Researcher: One cysteine stands out on this target, the first of two in a row, with a third just three positions further on. The protein is a TRASH domain-containing protein from the PVC group of bacteria, and the binder is a nanobody. Both sequences are needed before any residue gets a number.

Target: MKILQLTAFLALSGSLLFTSSCGEAVSAKPYPLDTCLVSGEKLGEMGAPVVINHEGQEIKFCCKSCLPDFKEDPAKYLKKLTEKKD
Starting nanobody: QVKLEESGGGSVQAGGSLRLSCAASGHTSNVRSVGWFRQVPGKEREGVARILIKHGEPWYADSVRDRFTISQDNAKNTVYLQMNSLKLEDTAIYYCTLRLQPKEPGEPSPQVWGQGTQVTVSS

Computed backbone of the complex, before any changes:
């Protein structure tokens, strides 16, 4: 009757939670550019990129200052992301 | 064409203050943002602060947060960088720069640079 402790090893298969953020996030399509979607500046020059999820699409900006412009007209910027490669 | 004129640089003792100005002239209706980079000779240029002209929202590098304030005067097409509590490490050539609205959404934003102004902080 002393073996009950071993079955409580519910593998916190939460080890799946350590999947690298380099991989696909849950349900979000990865951001395909290395520049700010709004300003066209290279990411990282103004500190860590700002990352949001917009309707299942990961979007990156060079800083928080670009977010309002995206929010005013998302479709204007999202056109760039509909370019297909293979 | 847009042109930038920087002013307000100079020498100051550590703990002192300076205010940089960046005046834009020419076709300024398409200016998206104005900011400052600085460069110490022998090092890479680094971003200092930036403001979006339309929204007035500032950004600051961690190294200058709480000491520097970026602001704009829409009536004069001028952006200011108030630099307080200056340190020896703030000694650099400060460049005003702006970004124009890209011709196509998502394309690289055209960038214009000022001539640079020296800021020297001494102990």

Researcher: So the cysteine is the target's Cys62, followed by Cys63 and Cys66. How solid is the starting picture?

Modeller: Structures and outcomes alike are computed from modelled interfaces; no experiment stands behind them. The starting nanobody has no reliably placed pose, so its contacts can't be read. Numbers run sequentially along each chain, not by an antibody scheme.

Researcher: The first mutant carries Ser33Ala in CDR1, with Gly106Tyr and Ser109Phe in CDR3. What happens?

Modeller: It is predicted to leave binding about where it was, so the template stays as it is. None of the three positions is placed reliably before or after. The contacts therefore can't say whether the added aromatic rings meet anything useful.

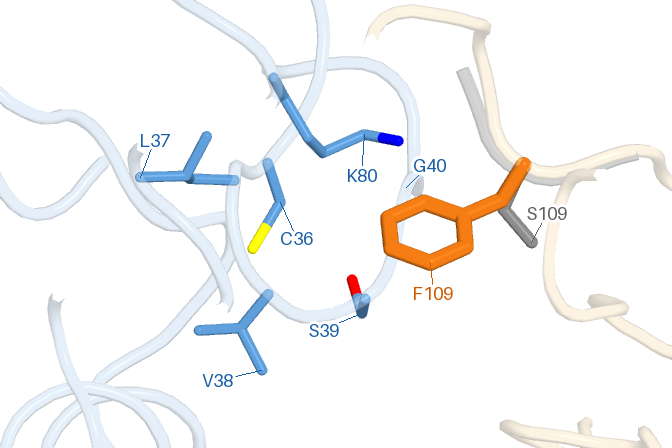
Ser109Phe, with the old side chain gray, the new one orange and the target's residues, including Ser39, Gly40 and Lys80, blue. In every panel, a dashed line is a polar contact in that particular model; the text follows the consensus of the predictions, so the two can differ.

Researcher: Next come His55Lys in CDR2 and Arg99Ser in CDR3, on the unchanged starting sequence.

Modeller: Together they are predicted to stabilize the complex, and both enter the template. Lys55 now lies against the target's Ser65 and its side chain hydrogen-bonds to that residue's backbone, while Ser99 rests on the target's Glu41. A long, polar lysine plausibly suits the exposed Ser65, but the two replacements aren't separated here.

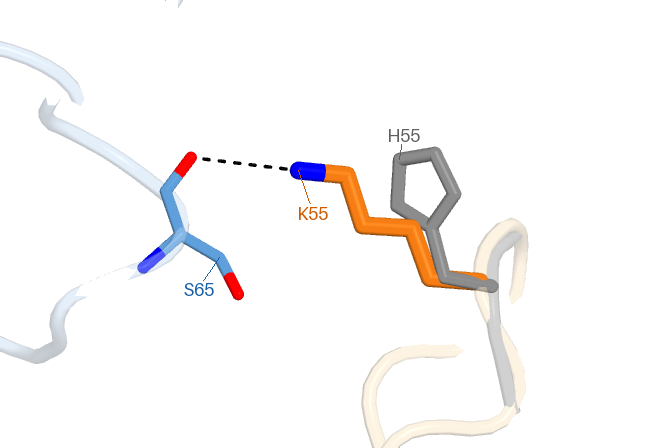
His55Lys beside the target's Ser65.

Researcher: Then Gly106Asp by itself, in the middle of CDR3.

Modeller: This one is predicted to destabilize the complex severely, and the template keeps glycine. Gly106 makes only light contact with the target's Leu37, Tyr77 and Lys80; Asp106 has no reliable placement. An acid near Lys80 might look attractive on charge alone, so the likelier problem is that a side chain is bulkier than this spot accepts.

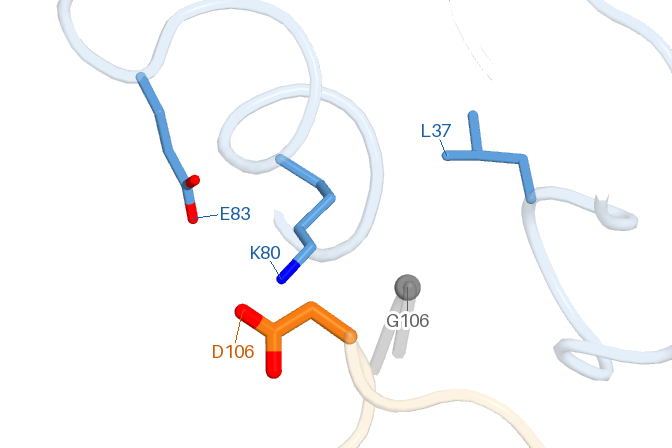
Gly106Asp near the target's Leu37, Lys80 and Glu83.

Researcher: Gln101Arg, also alone and also in CDR3?

Modeller: Binding is predicted to be boosted, and Arg101 joins Lys55 and Ser99 in the template. The contacts don't explain it: neither the glutamine nor the arginine keeps a lasting contact with the target.

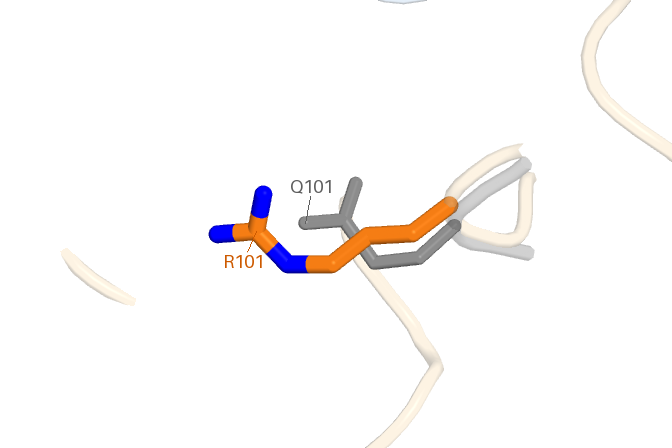
Gln101Arg, with no target residue close enough to be drawn.

Researcher: What does Ser99Val do, as a single replacement?

Modeller: It is predicted to diminish binding, so Ser99 stays. Val99 still lies against the target's Glu41, yet the surroundings change. Ser33 loses its hydrogen bond to Glu41, Arg50 loses its salt bridge to the same residue, and Ser109 no longer packs against the target's Gly40, though its side chain gains a hydrogen bond to the backbone of Ser39. Losing polar partners for a charged glutamate probably outweighs that gain.

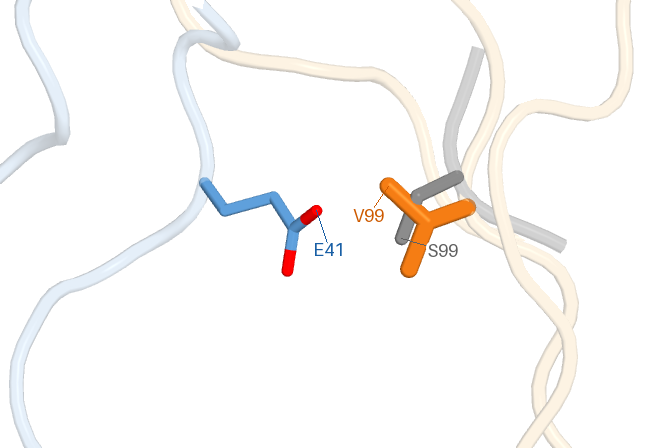
Ser99Val next to the target's Glu41.

Researcher: A triple mutant now: Lys55Tyr in CDR2, Pro108Glu and Ser109Ala in CDR3.

Modeller: No real change is predicted, and none of the three is carried forward. Lys55 only grazes the target's Ser65 in this template, whereas Tyr55 packs against Asp69 and hydrogen-bonds to it. Glu108 trades a light touch on Gly40 for packing on Thr35. Ala109 keeps what Ser109 had: a backbone-to-backbone hydrogen bond with Gly40 and packing on Gly40 and Glu41. That bond doesn't depend on the side chain, which may be why the smaller residue is tolerated.

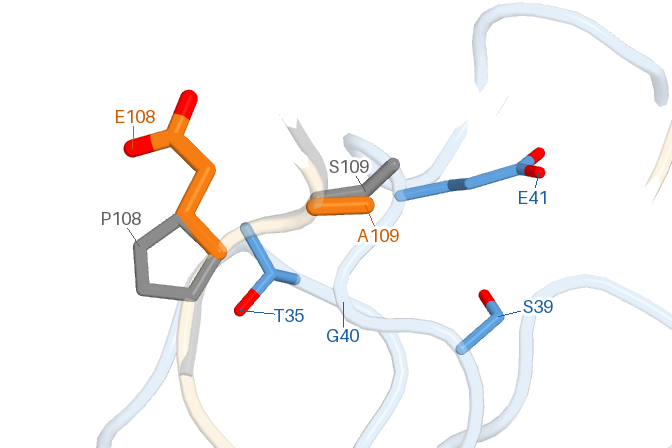
Ser109Ala and Pro108Glu, with the target's Thr35, Ser39, Gly40 and Glu41.

Researcher: Arg50Lys in CDR2 together with Gly106Thr?

Modeller: The pair is predicted to destabilize the complex by a large margin; the template is unchanged. Arg50 has been forming a salt bridge with the target's Glu41 and packing on Met46, and Gly106 has been lightly touching Leu33, Leu37, Tyr77 and Lys80. Neither new residue is placed reliably. Lysine keeps the positive charge, so the bulk added at 106 is the likelier culprit, though this mutant can't prove it.

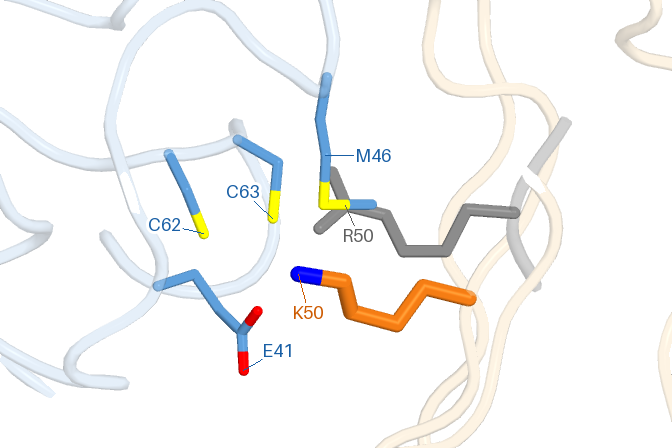
Arg50Lys facing the target's Glu41, Met46, Cys62 and Cys63.

Researcher: And Lys55His with Ser99Arg?

Modeller: Binding is predicted to be diminished, and both positions revert. The new contacts look good on paper: His55 hydrogen-bonds to the target's Asp69, Arg99 packs on Glu41 and forms a salt bridge with Glu45, and the side chain of Trp59 hydrogen-bonds to the backbone of Met46. Against that, Arg32 loses its salt bridge with Glu41. Perhaps a second arginine near these acids competes with the first rather than adding to it.

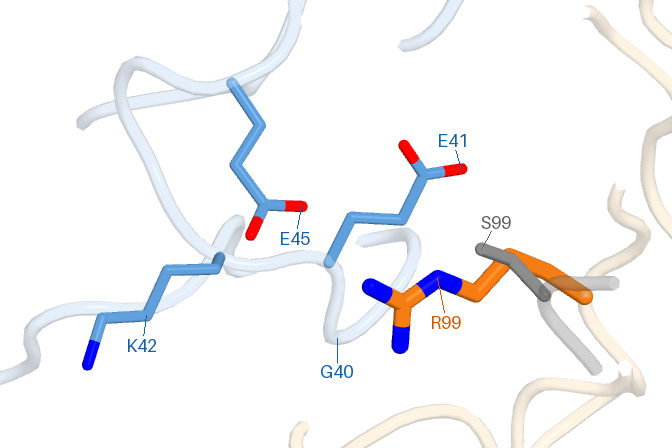
Ser99Arg near the target's Gly40, Glu41, Lys42 and Glu45.

Researcher: Gly106Arg, alone?

Modeller: A large loss of stability is predicted, so glycine remains. Its light contacts with the target's Leu33, Leu37, Tyr77 and Lys80 give way to an arginine with no reliable placement. The aspartate at this position carried the opposite charge and also failed alone, which points to size rather than charge.

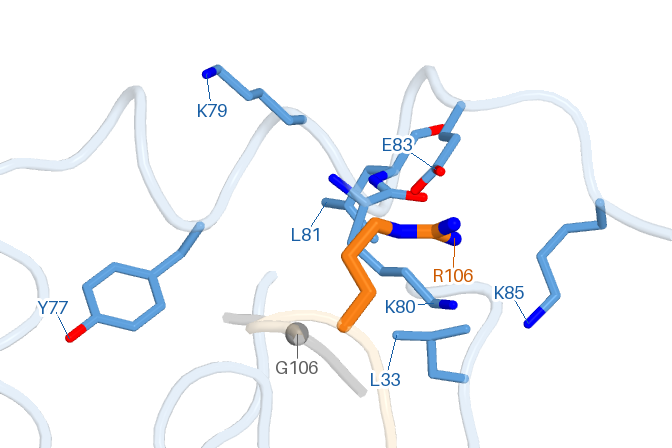
Gly106Arg among the target's Leu33, Tyr77, Lys80 and Glu83.

Researcher: Gly106Thr again, this time with Glu107Gly beside it.

Modeller: This mutant is predicted to diminish binding greatly, and the template stands. Both positions lose reliable placement. Before, Glu107 lightly touched the target's Gly40 and Lys80; glycine removes the acid that could complement that lysine. The threonine again adds bulk at 106, so the blame can't be divided.

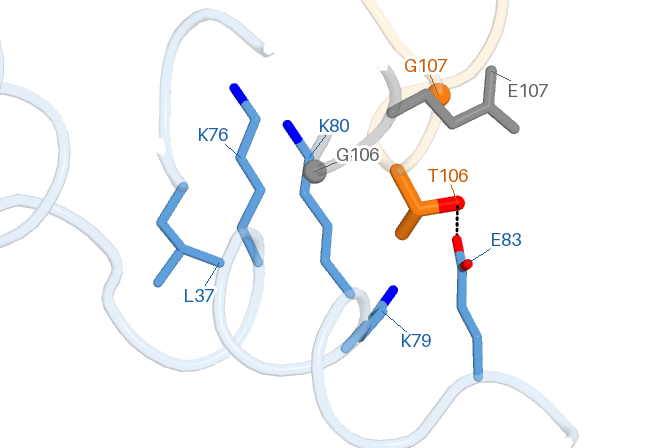
Gly106Thr and Glu107Gly near the target's Leu37, Lys76, Lys80 and Glu83.

Researcher: Ser33Ala, Arg50Gly and Pro108Leu, one in each CDR?

Modeller: The complex is predicted to be strongly destabilized, and nothing is kept. Ser33 hydrogen-bonds to the target's Glu41, and Arg50 pairs with Glu41 while packing on Met46; Pro108 merely brushes Gly40. No new residue is placed with confidence. Alanine and glycine take away two polar partners of Glu41, a plausible reason, though the leucine's share is unknown.

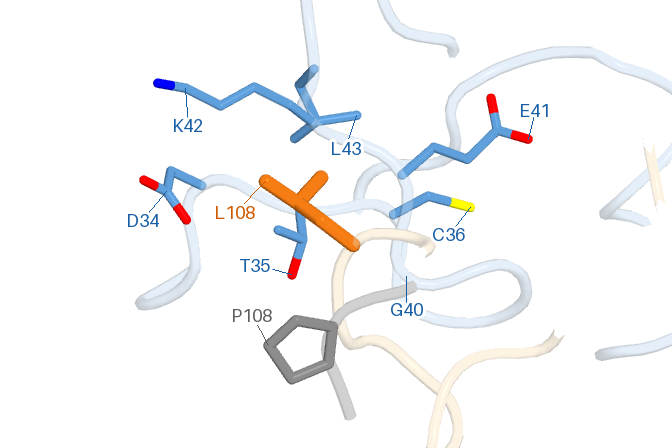
Pro108Leu near the target's Thr35, Gly40, Glu41 and Lys42.

Researcher: Another triple: Arg32Phe in CDR1, Ser109Ala and Gln111Tyr in CDR3.

Modeller: It is predicted to stabilize the complex, and all three replacements enter the template. Arg32 packed on the target's Ser39 and paired with Glu41; Phe32 packs on Ser39, Glu41 and Cys62. Ala109 keeps the backbone bond to Gly40 but no longer packs on Glu41. Tyr111, where glutamine had no lasting contact, packs on Glu41, and its side chain hydrogen-bonds to the backbone of Lys42. Ser99 also gains a hydrogen bond to Glu41. An aromatic ring probably suits the cysteine surface better than a charged arginine, but the gain belongs to the trio.

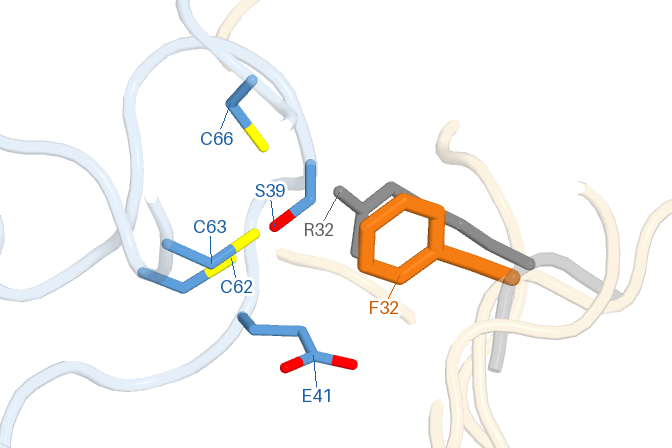
Arg32Phe against the target's Ser39, Glu41, Cys62, Cys63 and Cys66.

Researcher: On that new template, Leu52Pro in CDR2 and Gly106Ser in CDR3?

Modeller: Binding is predicted to be diminished sharply; the template keeps Leu52 and Gly106. The leucine touches the target's Cys63 and Ser65 lightly, and the glycine has its usual light contacts. Neither replacement is placed reliably. Serine is small, yet still larger than glycine, while proline may stiffen the loop. The two effects can't be told apart.

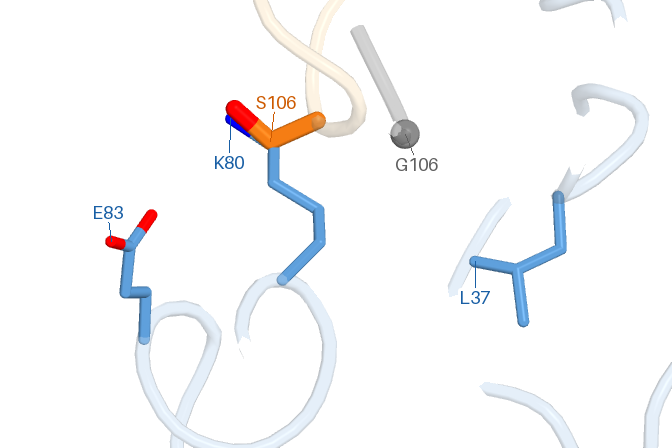
Gly106Ser near the target's Leu37, Lys80 and Glu83.

Researcher: Phe32Tyr, Ala109Leu and Tyr111Lys together?

Modeller: A severe destabilization is predicted, and all three are dropped. The template's Phe32 packing on the target's Ser39, Glu41 and Cys62, its backbone bond from Ala109 to Gly40, and its Tyr111 contacts with Glu41 and Lys42 all lose reliable placement. Leucine's extra bulk against Gly40 is one possible cause, but no single replacement is isolated.

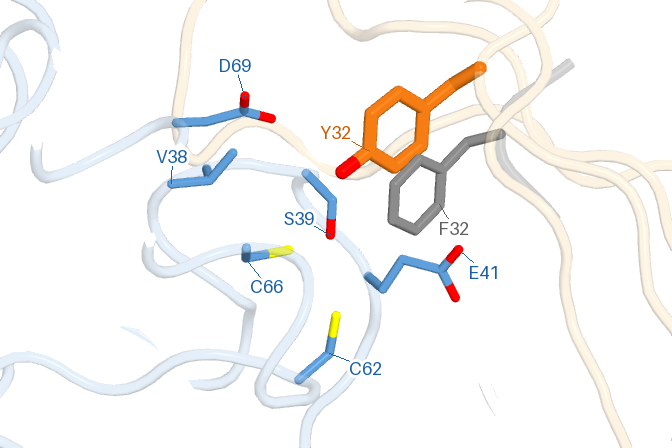
Phe32Tyr near the target's Ser39, Glu41, Cys62 and Cys66.

Researcher: What of Pro105Ile, Ala109Leu and Tyr111Arg, all in CDR3?

Modeller: They are predicted to destabilize the complex heavily, so the template holds. Pro105 packs on the target's Lys76 and Tyr77; Ile105 packs on Lys80 instead. Leu109 packs on Gly40 and Glu41 but loses the backbone bond to Gly40. Arg111 swaps tyrosine's contacts for a salt bridge with Glu41. Elsewhere, the Glu57 side chain gains a hydrogen bond to the backbone of Ser65, and Ser99 stops packing on Glu41. The added charge pair evidently doesn't compensate, perhaps because the larger leucine disturbs the fit at Gly40.

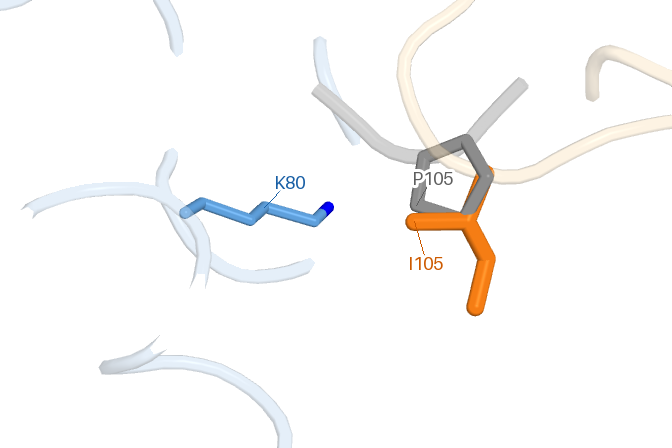
Pro105Ile beside the target's Lys80.

Researcher: Pro105Thr, Gly106Arg and Tyr111Leu?

Modeller: This mutant is also predicted to diminish binding by a large amount, and the template doesn't move. Thr105 packs on the target's Tyr77 but not Lys76. Arg106 is placed this time: it packs on Lys80, its side chain hydrogen-bonds to that residue's backbone, and it forms a salt bridge with Glu83. Leu111 has no lasting contact, so the bond to Lys42 is gone. Leucine can't replace tyrosine's polar group, which may contribute to the loss.

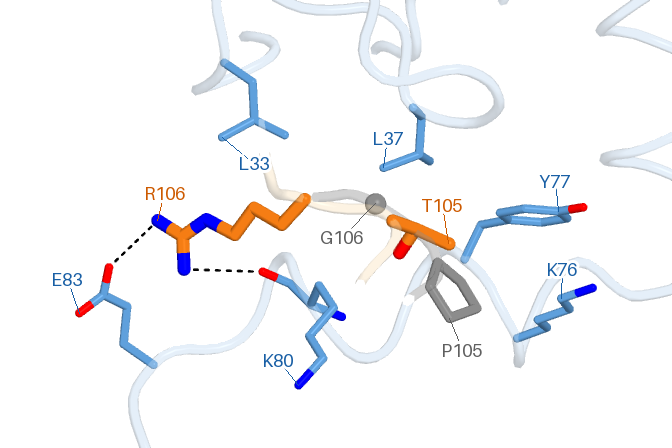
Gly106Arg and Pro105Thr near the target's Tyr77, Lys80 and Glu83.

Researcher: Now Ser33Thr in CDR1, with Glu107Lys and Ala109Ser in CDR3.

Modeller: The prediction is a strongly destabilized complex, and none is retained. In the template, Ser33 hydrogen-bonds to the target's Glu41, Glu107 packs on Lys80, and Ala109 holds Gly40; all three lose reliable placement. Lys107 would set like charge against Lys80, a reasonable suspect. Ser109 served in earlier templates, so serine there is unlikely to be the whole story.

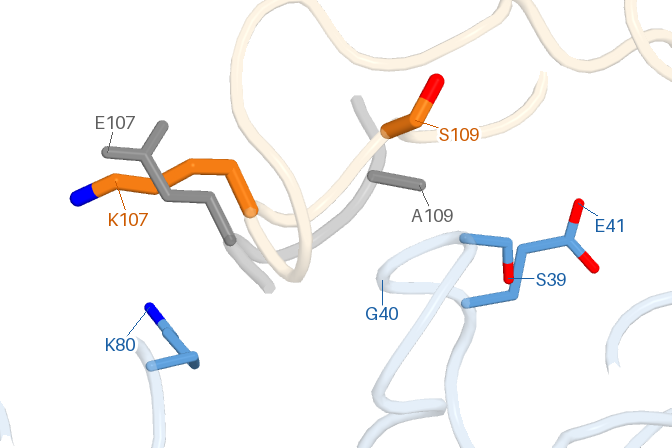
Ala109Ser and Glu107Lys near the target's Ser39, Gly40, Glu41 and Lys80.

Researcher: Arg50Lys and Leu52Val in CDR2, plus Ser99Val in CDR3?

Modeller: Together they are predicted to boost binding, and all three join the template. Arg50 had only been packing on the target's Met46; Lys50 keeps that, pairs with Glu41 and uses its side chain to hydrogen-bond to the backbone of Cys62. Val52 packs on Cys63 and Ser65, which leucine only touched. Val99 still packs on Glu41 but gives up serine's hydrogen bond. Phe32 gains Cys66, though it and Tyr111 stop packing on Glu41. Lysine's restored charge pairing may outweigh those losses. Ser99Val alone was unfavorable on an earlier template, so its value seems to depend on its neighbors.

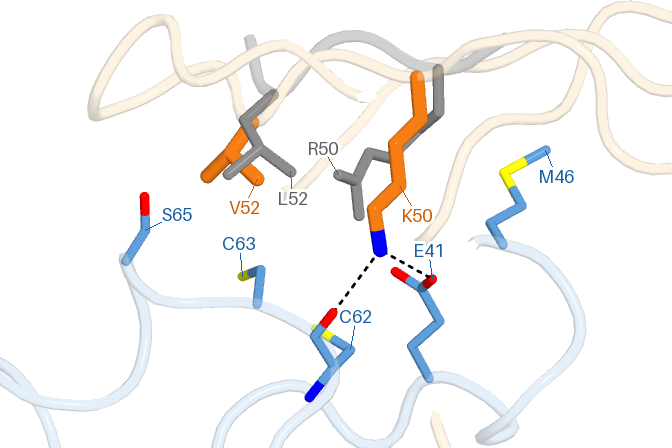
Arg50Lys and Leu52Val with the target's Glu41, Met46, Cys62, Cys63 and Ser65.

Researcher: And Lys50Gln with Leu100Ala?

Modeller: A large drop in binding is predicted, so both replacements are rejected. Lys50 loses its reliable placement along with its contacts to the target's Glu41, Met46 and Cys62, and Leu100 loses a light touch on Ser39. Glutamine is polar but uncharged, so it can't form the salt bridge to Glu41; the alanine's part remains unresolved.

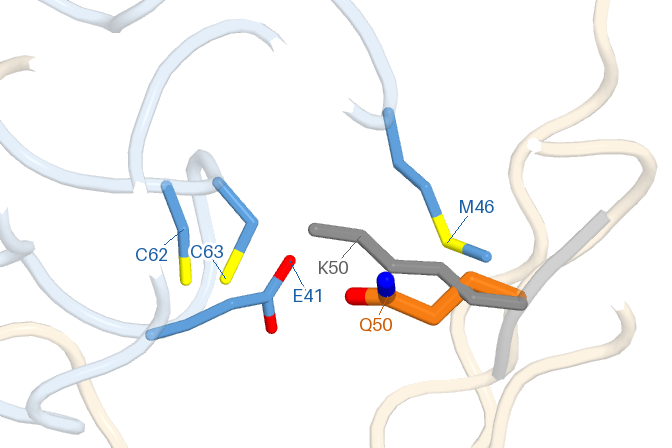
Lys50Gln facing the target's Glu41, Met46, Cys62 and Cys63.

Researcher: Which design comes out on top, and what does it contain?

Modeller: The template from the Arg50Lys, Leu52Val and Ser99Val mutant. Relative to the start it carries Arg32Phe, Arg50Lys, Leu52Val, His55Lys, Arg99Val, Gln101Arg, Ser109Ala and Gln111Tyr. It is predicted to bind far better than the start, with moderate confidence in the modelled interface.

Final nanobody: QVKLEESGGGSVQAGGSLRLSCAASGHTSNVFSVGWFRQVPGKEREGVAKIVIKKGEPWYADSVRDRFTISQDNAKNTVYLQMNSLKLEDTAIYYCTLVLRPKEPGEPAPYVWGQGTQVTVSS

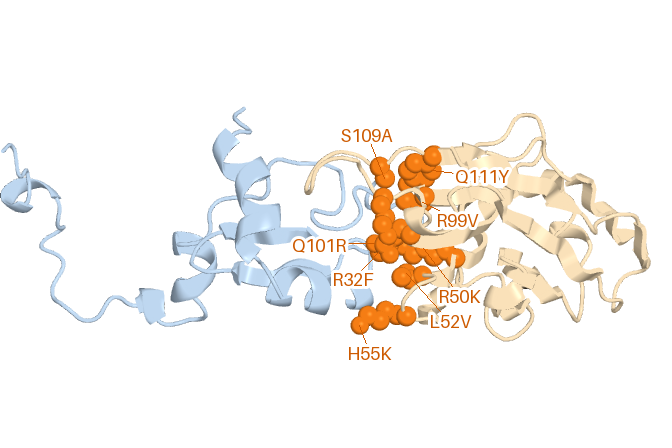
The whole final complex, with the target pale blue, the nanobody pale orange and the side chains that differ from the start as orange spheres.

Researcher: What does this target want from a binder, then?

Modeller: The predictions favor a positive charge at position 50 to meet the target's Glu41. Lysine does this in the final design and arginine did earlier, while glycine and glutamine appear only in mutants with large losses. Around the cysteines they favor nonpolar side chains: Phe32 on Cys62, Cys63 and Cys66, and Val52 on Cys63 and Ser65. Proline at 52 is best avoided, though it was only tried alongside a change at 106.

Researcher: And the rest of the interface?

Modeller: Gly106 is the clearest case. Aspartate and arginine each fail badly there alone, so the predictions favor no side chain at all. Position 109 should stay small to keep its backbone bond to Gly40, and tyrosine at 111 reaches the backbone of Lys42; the larger or charged alternatives were only tested in combinations. Pro105 on Lys76 and Tyr77, Ser33, and an acid at 107 near Lys80 also look worth keeping, with the same doubt.

Lys54 pairs with Asp69, Glu57 hydrogen-bonds to Ser65, and in the framework Arg45 pairs with Glu45, so matching the target's charged and polar edge is favored too. Lys55 is less strict, since tyrosine there came out even in a triple mutant. Two cautions remain: valine at 99 depends on its context, and the benefit of Arg101 has no contact to explain it.